Reading a Two-Helix Binder Against an Imm45 Family Immunity Protein

The target was an Imm45 family immunity protein from Asaia, and the chemical problem lay in how mixed its surface was. Strand residues Phe61, Leu63 and Leu64 offered nonpolar surface, while Arg26, Lys86, Glu67, Glu90 and Asp91 placed both signs of charge close by. Tyr27, Tyr29, Tyr46 and Trp87 added aromatic rings, and stretches of backbone could take part in hydrogen bonds. A binder had to cover the nonpolar parts without stranding polar groups or setting like charges together.

Target sequence: MNNFTKITLLKRDFVSSGCVFRLPARYPYESIVDFMLCRVPSSDSYFGLIVTTGYKAGIIFQLLPAECLHDSAAVSLSWIKDNWNKWIYEDCSIDEVLFSEGYLAEPDQGTSEG

The binder was a minibinder of 71 residues, whose first and second helices both faced the target.

Starting binder sequence: NPEESERLKRIIRSLRRQIMALKAQIKELSEEAEQSGDKEEIYAQIDEIFDRIVYLNQQEYVYILLLAANQ

Computed backbone of the complex, before any changes:
Amino acid sequence: MNNFTKITLLKRDFVSSGCVFRLPARYPYESIVDFMLCRVPSSDSYFGLIVTTGYKAGIIFQLLPAECLHDSAAVSLSWIKDNWNKWIYEDCSIDEVLFSEGYLAEPDQGTSEG
Amino acid sequence: NPEESERLKRIIRSLRRQIMALKAQIKELSEEAEQSGDKEEIYAQIDEIFDRIVYLNQQEYVYILLLAANQ
Repeated sequence: MNNFTKITLLKRDFVSSGCVFRLPARYPYESIVDFMLCRVPSSDSYFGLIVTTGYKAGIIFQLLPAECLHDSAAVSLSWIKDNWNKWIYEDCSIDEVLFSEGYLAEPDQGTSEG
Repeated sequence: NPEESERLKRIIRSLRRQIMALKAQIKELSEEAEQSGDKEEIYAQIDEIFDRIVYLNQQEYVYILLLAANQ
């Protein structure tokens, strides 16, 4: 299942929690890593970034500042692009980042039913 | 308490600066590792810095919660 597209091709003003950034990475990550935008209650912006792939999965590696907000409930896409290297990940350019609305939570299609 | 709130804000800003600096260190070490035959020692340094980032993010969140409770 592949619903990733280049983040630079998105035509929108904001992104929401649960969205996924997939990108080439270096040690200590695997060669490809996913970061998910997640809610962090009572933080400045109420948003952070969590690793969702590989050995580092489950680590919240960055709390995002209030400047990232589009409004009270979403993160500015332009802020993500402009601040990618400073705030998120220094080892790839924004041009290498793929975006997804999130991992699909679909009902089990009966694979265990046989 | 405004005085305690300002103290907590200063701590949070300091933690954010430290995290940014540590991430920049990892980038520099990663570039060095690509050009070196001695990657194991560089990777050990990166592991240590990454663990420190995780710790500092946890500390930042604790202080953010304290700030919210003080306001």

Every structure here was modelled, and the direction of each change in binding was a computer prediction that no experiment has checked. Each variant was compared with the parent sequence, meaning the best design so far.

The first variant was Y43M/I46M, on the second helix. Its predicted binding trailed that of the parent sequence, which was kept. In the parent, binder Tyr43 packed against target Tyr27, and binder Ile46 against target Tyr27 and Pro28. The variant could not be placed reliably on the target, so its contacts explained little, and the two swaps could not be told apart.

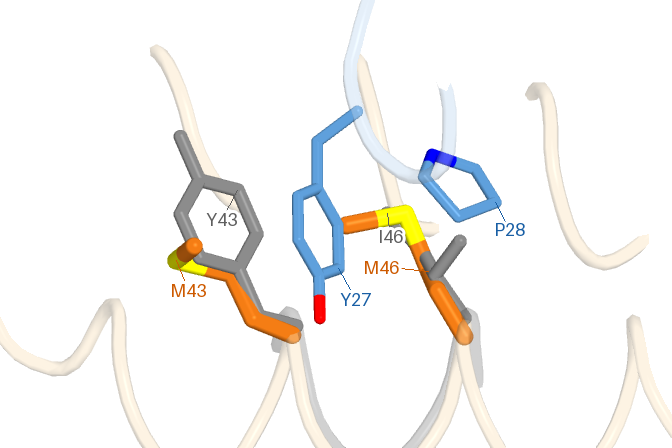
Close-up of Y43M/I46M near target Tyr27 and Pro28, with the old side chains in gray, the new ones in orange and the target's residues in blue. The close-ups each come from a single predicted structure, whose polar contacts are dashed; the discussion ignores those that don't recur across predictions.

Next came R17E/A68P, which seemed to help binding by a large margin, as predicted, and became the new parent. Neither Arg17 nor Glu17 held a steady contact, and Pro68 only grazed target Ser43 and Asp44. Elsewhere, binder Arg16 gave up a salt bridge with target Asp44 and packed on Pro65 and Trp87 instead, while binder Ile64 reached Tyr46. These shifts did not show which swap mattered, or why the gain was so large.

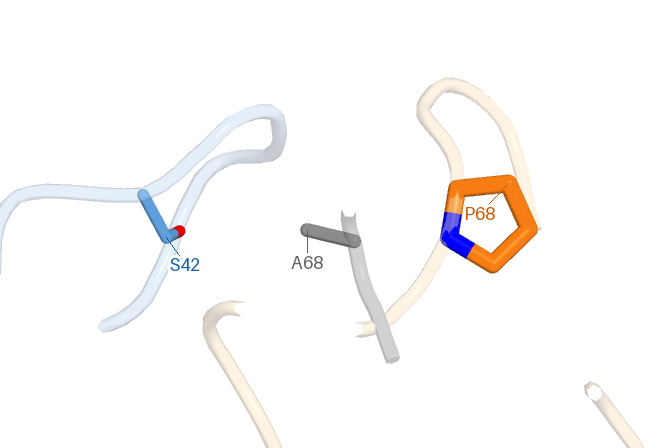
Close-up of A68P on the binder, with target Ser42.

Under A24R/F50Q, predicted binding to the target was severely impaired, and the parent sequence stayed. Ala24 had made only slight contact with target Glu90, but Phe50 had packed on Pro28, Tyr29, Lys56 and Ile59. No dependable pose was found for the variant. Losing the aromatic ring at position 50 may have hurt, though A24R came along with it and could have contributed.

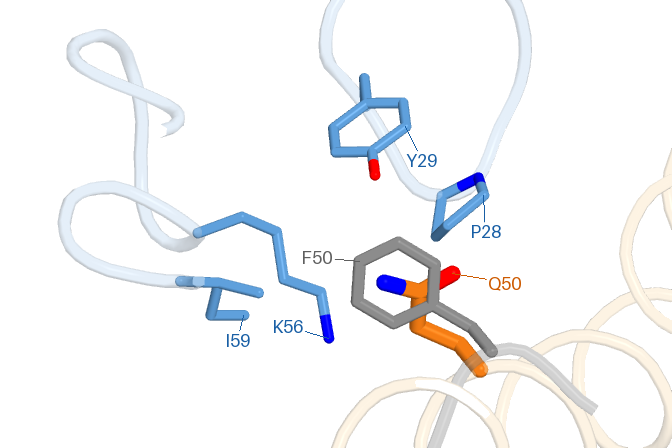
Close-up of F50Q on the binder, with target Pro28, Tyr29, Lys56 and Ile59.

The single swap S30N came next, and predicted binding by this variant surpassed that of the parent sequence, so it was carried forward. Ser30, on the first helix, had packed on target Arg26. Asn30 kept that packing, its side chain hydrogen-bonded to the backbone of Tyr27, and its own backbone hydrogen-bonded to Arg26. The larger, polar amide probably suited this polar stretch of loop better than the short serine did.

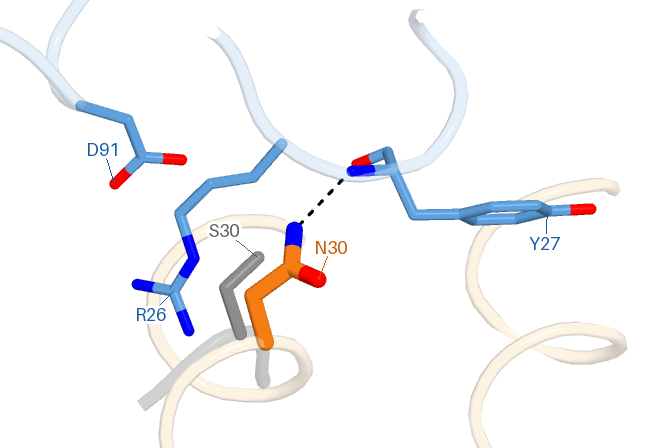
Close-up of S30N on the binder, with target Arg26, Tyr27 and Asp91.

Four swaps were then made together, E6A/R16Q/F50H/P68A, and they seemed to help binding, again by prediction, giving a new parent. Position 6 touched nothing steadily before or after. Gln16 kept the packing of Arg16 on target Pro65 and Trp87. His50 still packed on Pro28, Tyr29 and Lys56, and gained a hydrogen bond to Tyr29 while losing Ile59. Ala68 brushed Ser42 and Ser43. Histidine is both aromatic and polar, which may have suited the tyrosine, but the gain belonged to the set and not to any one swap.

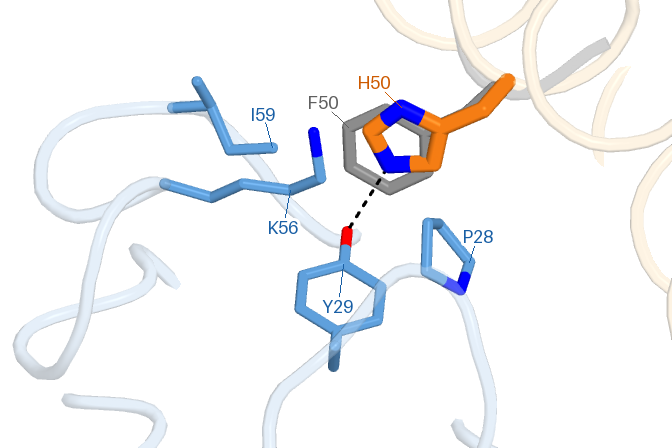
Close-up of F50H on the binder, with target Pro28, Tyr29, Lys56 and Ile59.

With I19V/M20V, predicted binding to the target was improved, and the variant became the parent sequence. Val19 made only light contact with target Phe61 and Gln62, much as Ile19 had with Gln62. Val20 packed on Lys86 and Trp87, just as Met20 had. Nearby, binder Arg13 now packed on Trp87, and Gln16 hydrogen-bonded to the backbone of Leu64. Position 20 stayed nonpolar, which fits its place against Trp87, but the contacts did not show which valine helped.

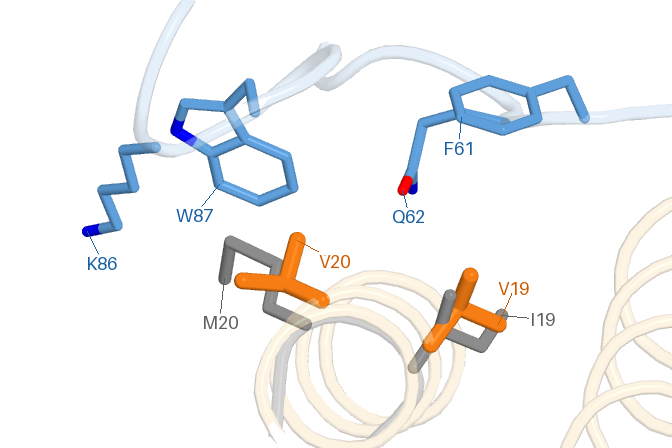
Close-up of I19V/M20V on the binder, with target Phe61, Gln62, Lys86 and Trp87.

Predicted binding by the R13E/N30F variant trailed far behind that of the parent sequence, which was retained. Arg13 had formed a salt bridge with target Glu67 and packed on Trp87, whereas Glu13 held no steady contact. Phe30 packed on Arg26 and Tyr27 but lost both of asparagine's hydrogen bonds. A negative charge at position 13 was probably a poor partner for Glu67, though the shares of the two swaps stayed unknown.

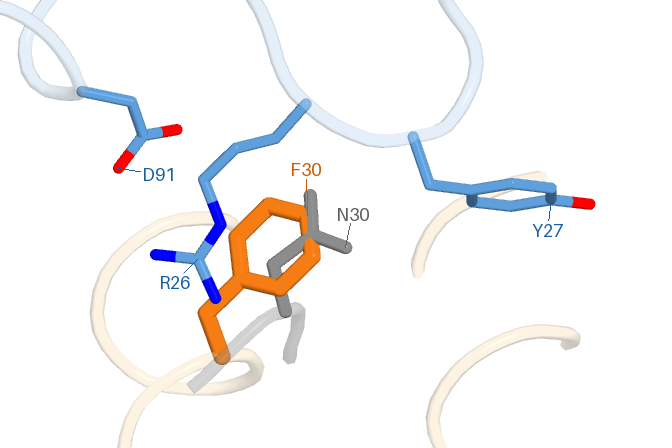
Close-up of N30F on the binder, with target Arg26, Tyr27 and Asp91.

The lone swap E60T, on the second helix, seemed not to matter for binding in the prediction, and the parent did not change. Glu60 had packed on target Leu63, and Thr60 did the same. Since the neutral side chain served about as well, the negative charge was probably not needed here.

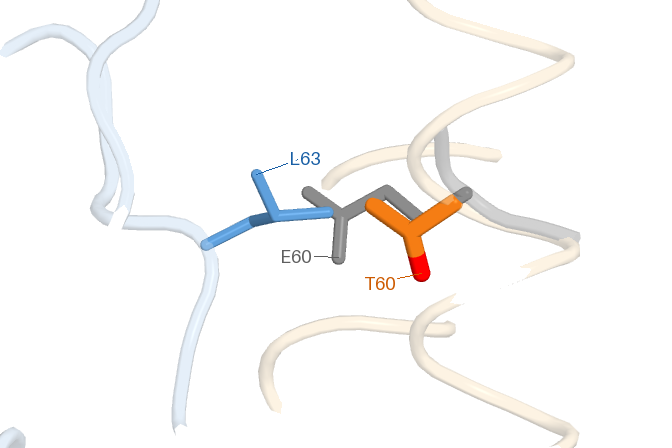
Close-up of E60T on the binder, with target Leu63.

Under V19A/Y43D/Y61R/L65N, predicted binding to the target was badly impaired, and the parent was kept. Asp43 still packed on target Tyr27, and positions 19 and 65 had made only light contacts to begin with. The clearest local loss was at position 61, where Tyr61 had packed on Val40, Pro41 and Ile60 but Arg61 merely skimmed Pro41, Ile60 and Leu63. Trading an aromatic ring for a charged chain may have weakened this nonpolar patch, but four swaps were in play.

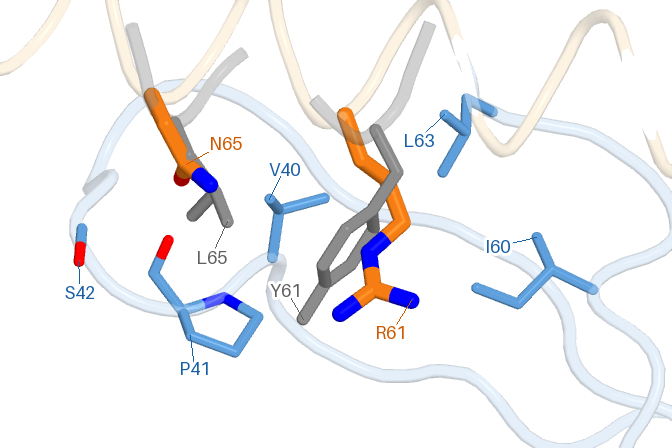
Close-up of Y61R/L65N on the binder, with target Val40, Pro41, Ser42, Ile60 and Leu63.

Predicted binding by the K23G/E60K variant fell far short of that of the parent sequence, which stood. Lys23 had packed on target Phe61 and hydrogen-bonded to Gln62 and to the backbones of Trp87 and Ile88. Gly23, with no side chain to offer, held nothing steadily. Lys60 still packed on Leu63 and added a hydrogen bond to Gln62. The emptied position 23 was the likelier cause, though E60K was not tested apart from it.

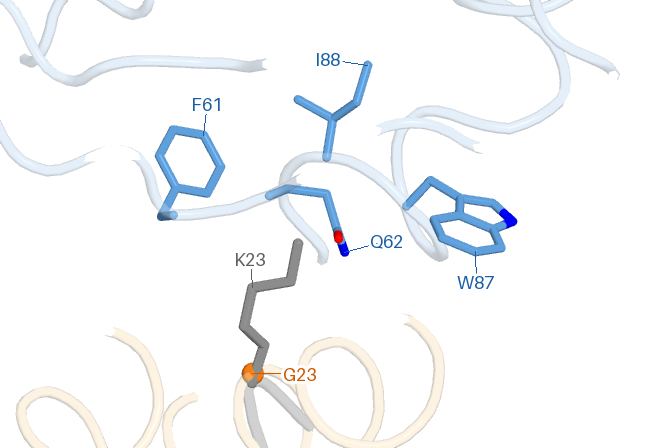
Close-up of K23G on the binder, with target Phe61, Gln62, Trp87 and Ile88.

Y43E, made alone, seemed not to matter for binding as predicted, and the parent sequence remained. Glu43 packed on target Tyr27 as Tyr43 had. The ring was apparently not essential at this position.

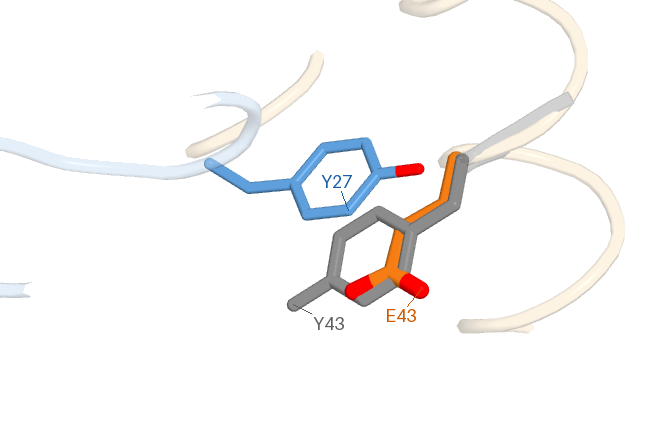
Close-up of Y43E on the binder, with target Tyr27.

Under N30F/E34D, predicted binding to the target was impaired, and the parent stayed in place. Asp34 formed a salt bridge with target Arg26, which Glu34 had only lightly touched. Phe30 packed on Arg26, Tyr27 and Asp91, but again without asparagine's hydrogen bonds. Losing that polar match probably cost more than the added packing returned, although the pair was not separated.

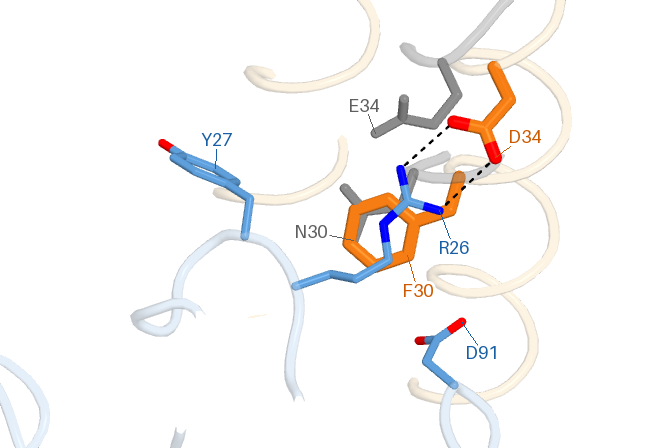
Close-up of N30F/E34D on the binder, with target Arg26, Tyr27 and Asp91.

Predicted binding by the V20L/E31D variant resembled that of the parent sequence, so nothing was carried forward. Leu20 packed on target Lys86 and Trp87, as Val20 had. Asp31 gained a salt bridge with Arg26, while the backbone hydrogen bond from Asn30 to Arg26 was lost. One nonpolar side chain seemed to replace another at position 20 without much consequence.

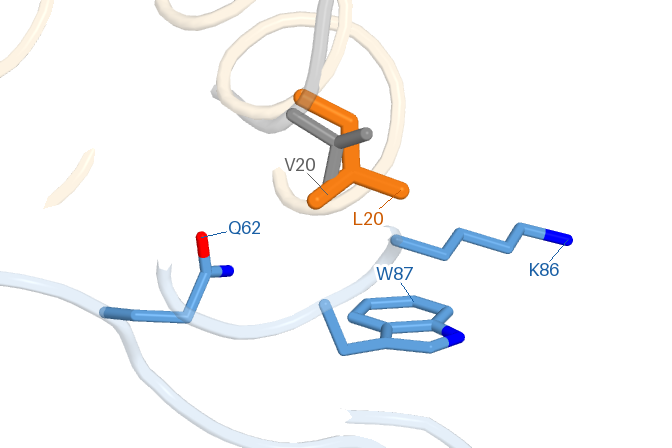
Close-up of V20L on the binder, with target Gln62, Lys86 and Trp87.

I12W/I64W put a tryptophan on each helix and seemed to hurt binding greatly, by prediction; the parent was kept. Ile12 had packed on target Tyr46, whereas Trp12 packed on Ser43, Asp44, Leu63, Leu64, Pro65 and Trp87 and hydrogen-bonded to the backbone of Ser42. Trp64, however, lost the packing of Ile64 on Val40, Tyr46 and Leu63. The bulk of two large rings may have been hard to accommodate, and more contacts at position 12 did not rescue the pair.

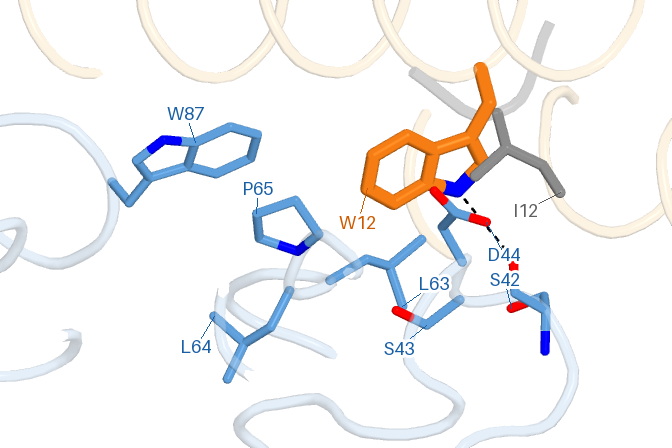
Close-up of I12W on the binder, with target Ser42, Ser43, Asp44, Leu63, Leu64, Pro65 and Trp87.

With I46D/N57G, predicted binding to the target was heavily impaired, and the parent sequence held. Ile46 had packed on target Tyr27 and Pro28. Asn57 had packed on Ile60 and hydrogen-bonded to the backbones of Ile60 and Phe61. The variant had no trustworthy pose, but a charge in place of a nonpolar side chain, and the loss of an amide, could each plausibly have done harm.

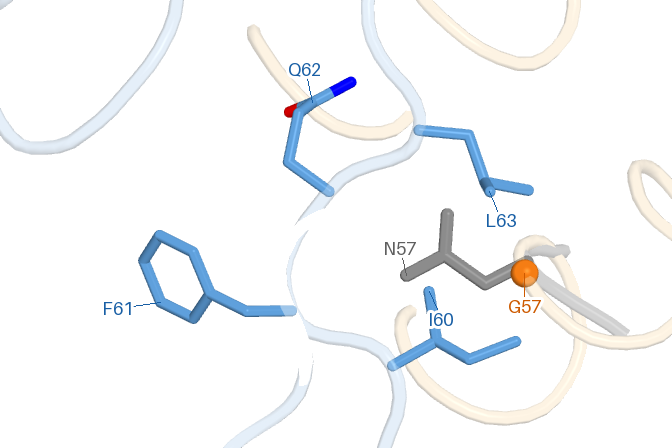
Close-up of N57G, with the variant laid onto the earlier design's pose and target Ile60, Phe61, Gln62 and Leu63 shown.

Predicted binding by the I12D/E17F variant trailed that of the parent sequence by a wide margin, and the parent did not change. Asp12 exchanged the packing of Ile12 on target Tyr46 for a hydrogen bond to the same residue. Phe17 packed on Trp87, which Glu17 had only grazed, while Arg13 lost its own packing there. A charged group probably suited the place of Ile12 poorly, but E17F may have shared the blame.

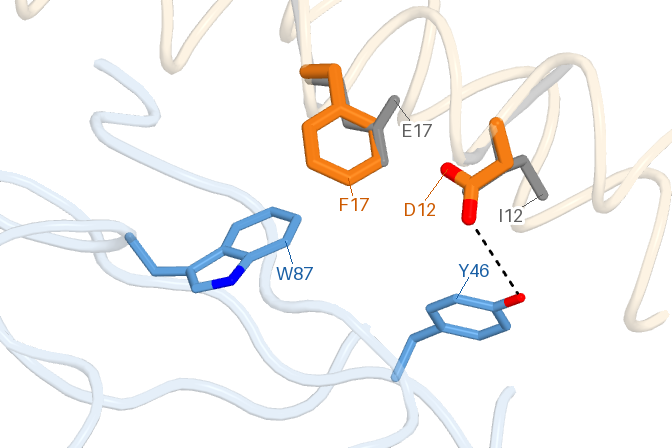
Close-up of I12D/E17F on the binder, with target Tyr46 and Trp87.

K9I/R13E/K27L/H50R seemed to hurt binding severely, again by prediction, and was not carried forward. The whole binder shifted on the target. Position 9 went from slight contact with Tyr46 to none, and Glu13 lost Arg13's salt bridge with Glu67 and its packing on Trp87. Leu27 kept Glu90 but not Asp91. Arg50 formed salt bridges with Glu90 and Asp91, but gave up His50's contacts with Pro28, Tyr29 and Lys56. Removing positive charge near acidic target residues may have contributed, though no single swap could be singled out.

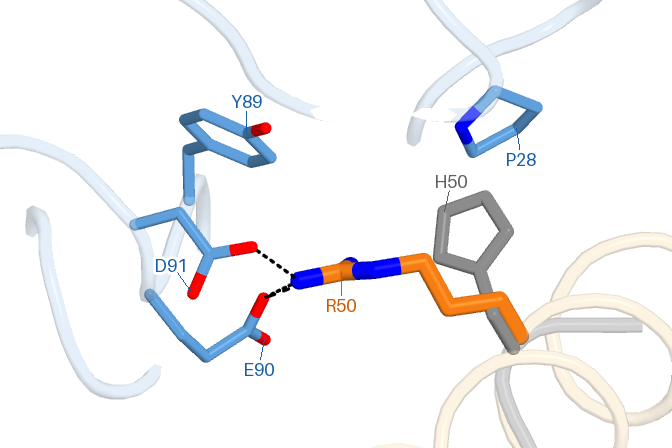
Close-up of H50R, with the old binder laid onto the new pose and target Pro28, Tyr89, Glu90 and Asp91 shown.

Under E31I/E60R, predicted binding to the target was strongly impaired, and the parent stayed. Ile31 touched target Arg26 as lightly as Glu31 had. Arg60 packed on Leu63 and hydrogen-bonded to its backbone, yet across the interface Ile12 lost Tyr46, and Arg13 lost both Glu67 and Trp87. The local contacts at the swapped positions did not account for the size of the drop.

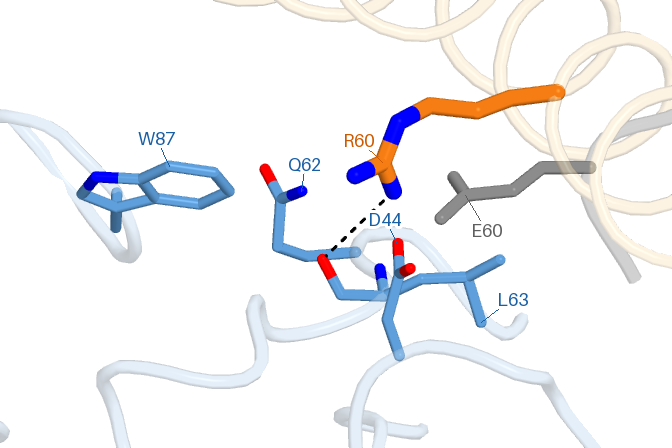
Close-up of E60R on the binder, with target Asp44, Gln62, Leu63 and Trp87.

Predicted binding by the V54R/E60I variant resembled that of the parent sequence, which therefore stood. Arg54 packed on target Ile59 as Val54 had, and Ile60 packed on Leu63 as Glu60 had. Keeping these contacts probably mattered more than the character of either side chain.

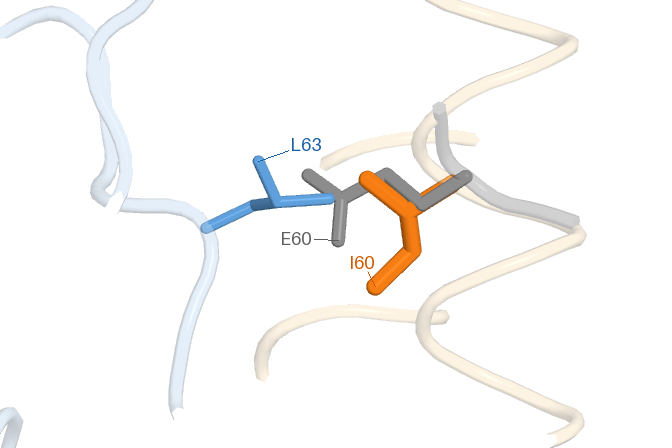
Close-up of E60I on the binder, with target Leu63.

The overall best was thus the variant that brought in I19V/M20V, and its predicted binding was far better than that of the starting design. It differed from the start by E6A, R16Q, R17E, I19V, M20V, S30N and F50H, with position 68 back to alanine.

Final binder sequence: NPEESARLKRIIRSLQEQVVALKAQIKELNEEAEQSGDKEEIYAQIDEIHDRIVYLNQQEYVYILLLAANQ

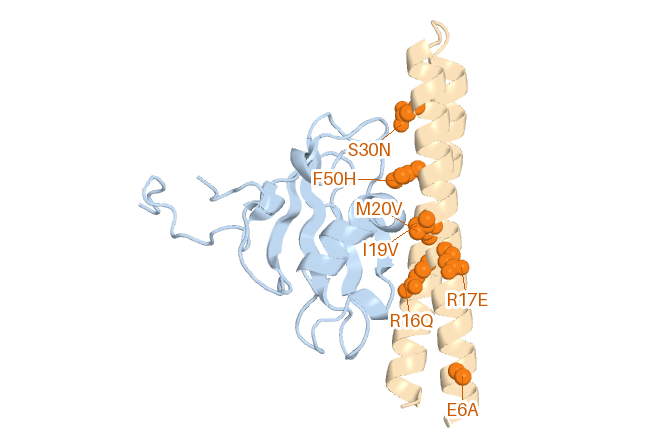
The whole final complex, with the target in pale blue, the binder in pale orange and the side chains that differ from the start as orange spheres.

What did this target want from a binder? On the first helix, the predictions favored a polar side chain at position 30 that can hydrogen-bond to the backbone of target Tyr27. S30N alone improved predicted binding, and phenylalanine there appeared only in weaker variants. They also favored arginine at 13, facing Glu67 and Trp87, and lysine at 23, reaching Phe61, Gln62 and nearby backbone, though those losses came with other swaps. Position 20 accepted several nonpolar side chains against Trp87. A modest nonpolar residue looked sensible at 12, where both tryptophan and aspartate belonged to much weaker pairs.

On the second helix, an aromatic side chain at 50 looked favorable beside Pro28 and Tyr29, and histidine served in the best design; glutamine and arginine appeared only in poor combinations. Ile46, Asn57, Tyr61 and Ile64 were best left alone, with the same doubt about their partners. Position 43 tolerated glutamate, and 60 tolerated threonine alone and isoleucine alongside V54R, while lysine or arginine at 60 remained suspect but unproven. The predictions advised against putting negative charge near Glu67, emptying position 23, or trading well-matched polar contacts for bulk. A new contact, even a salt bridge, did not by itself promise stronger predicted binding.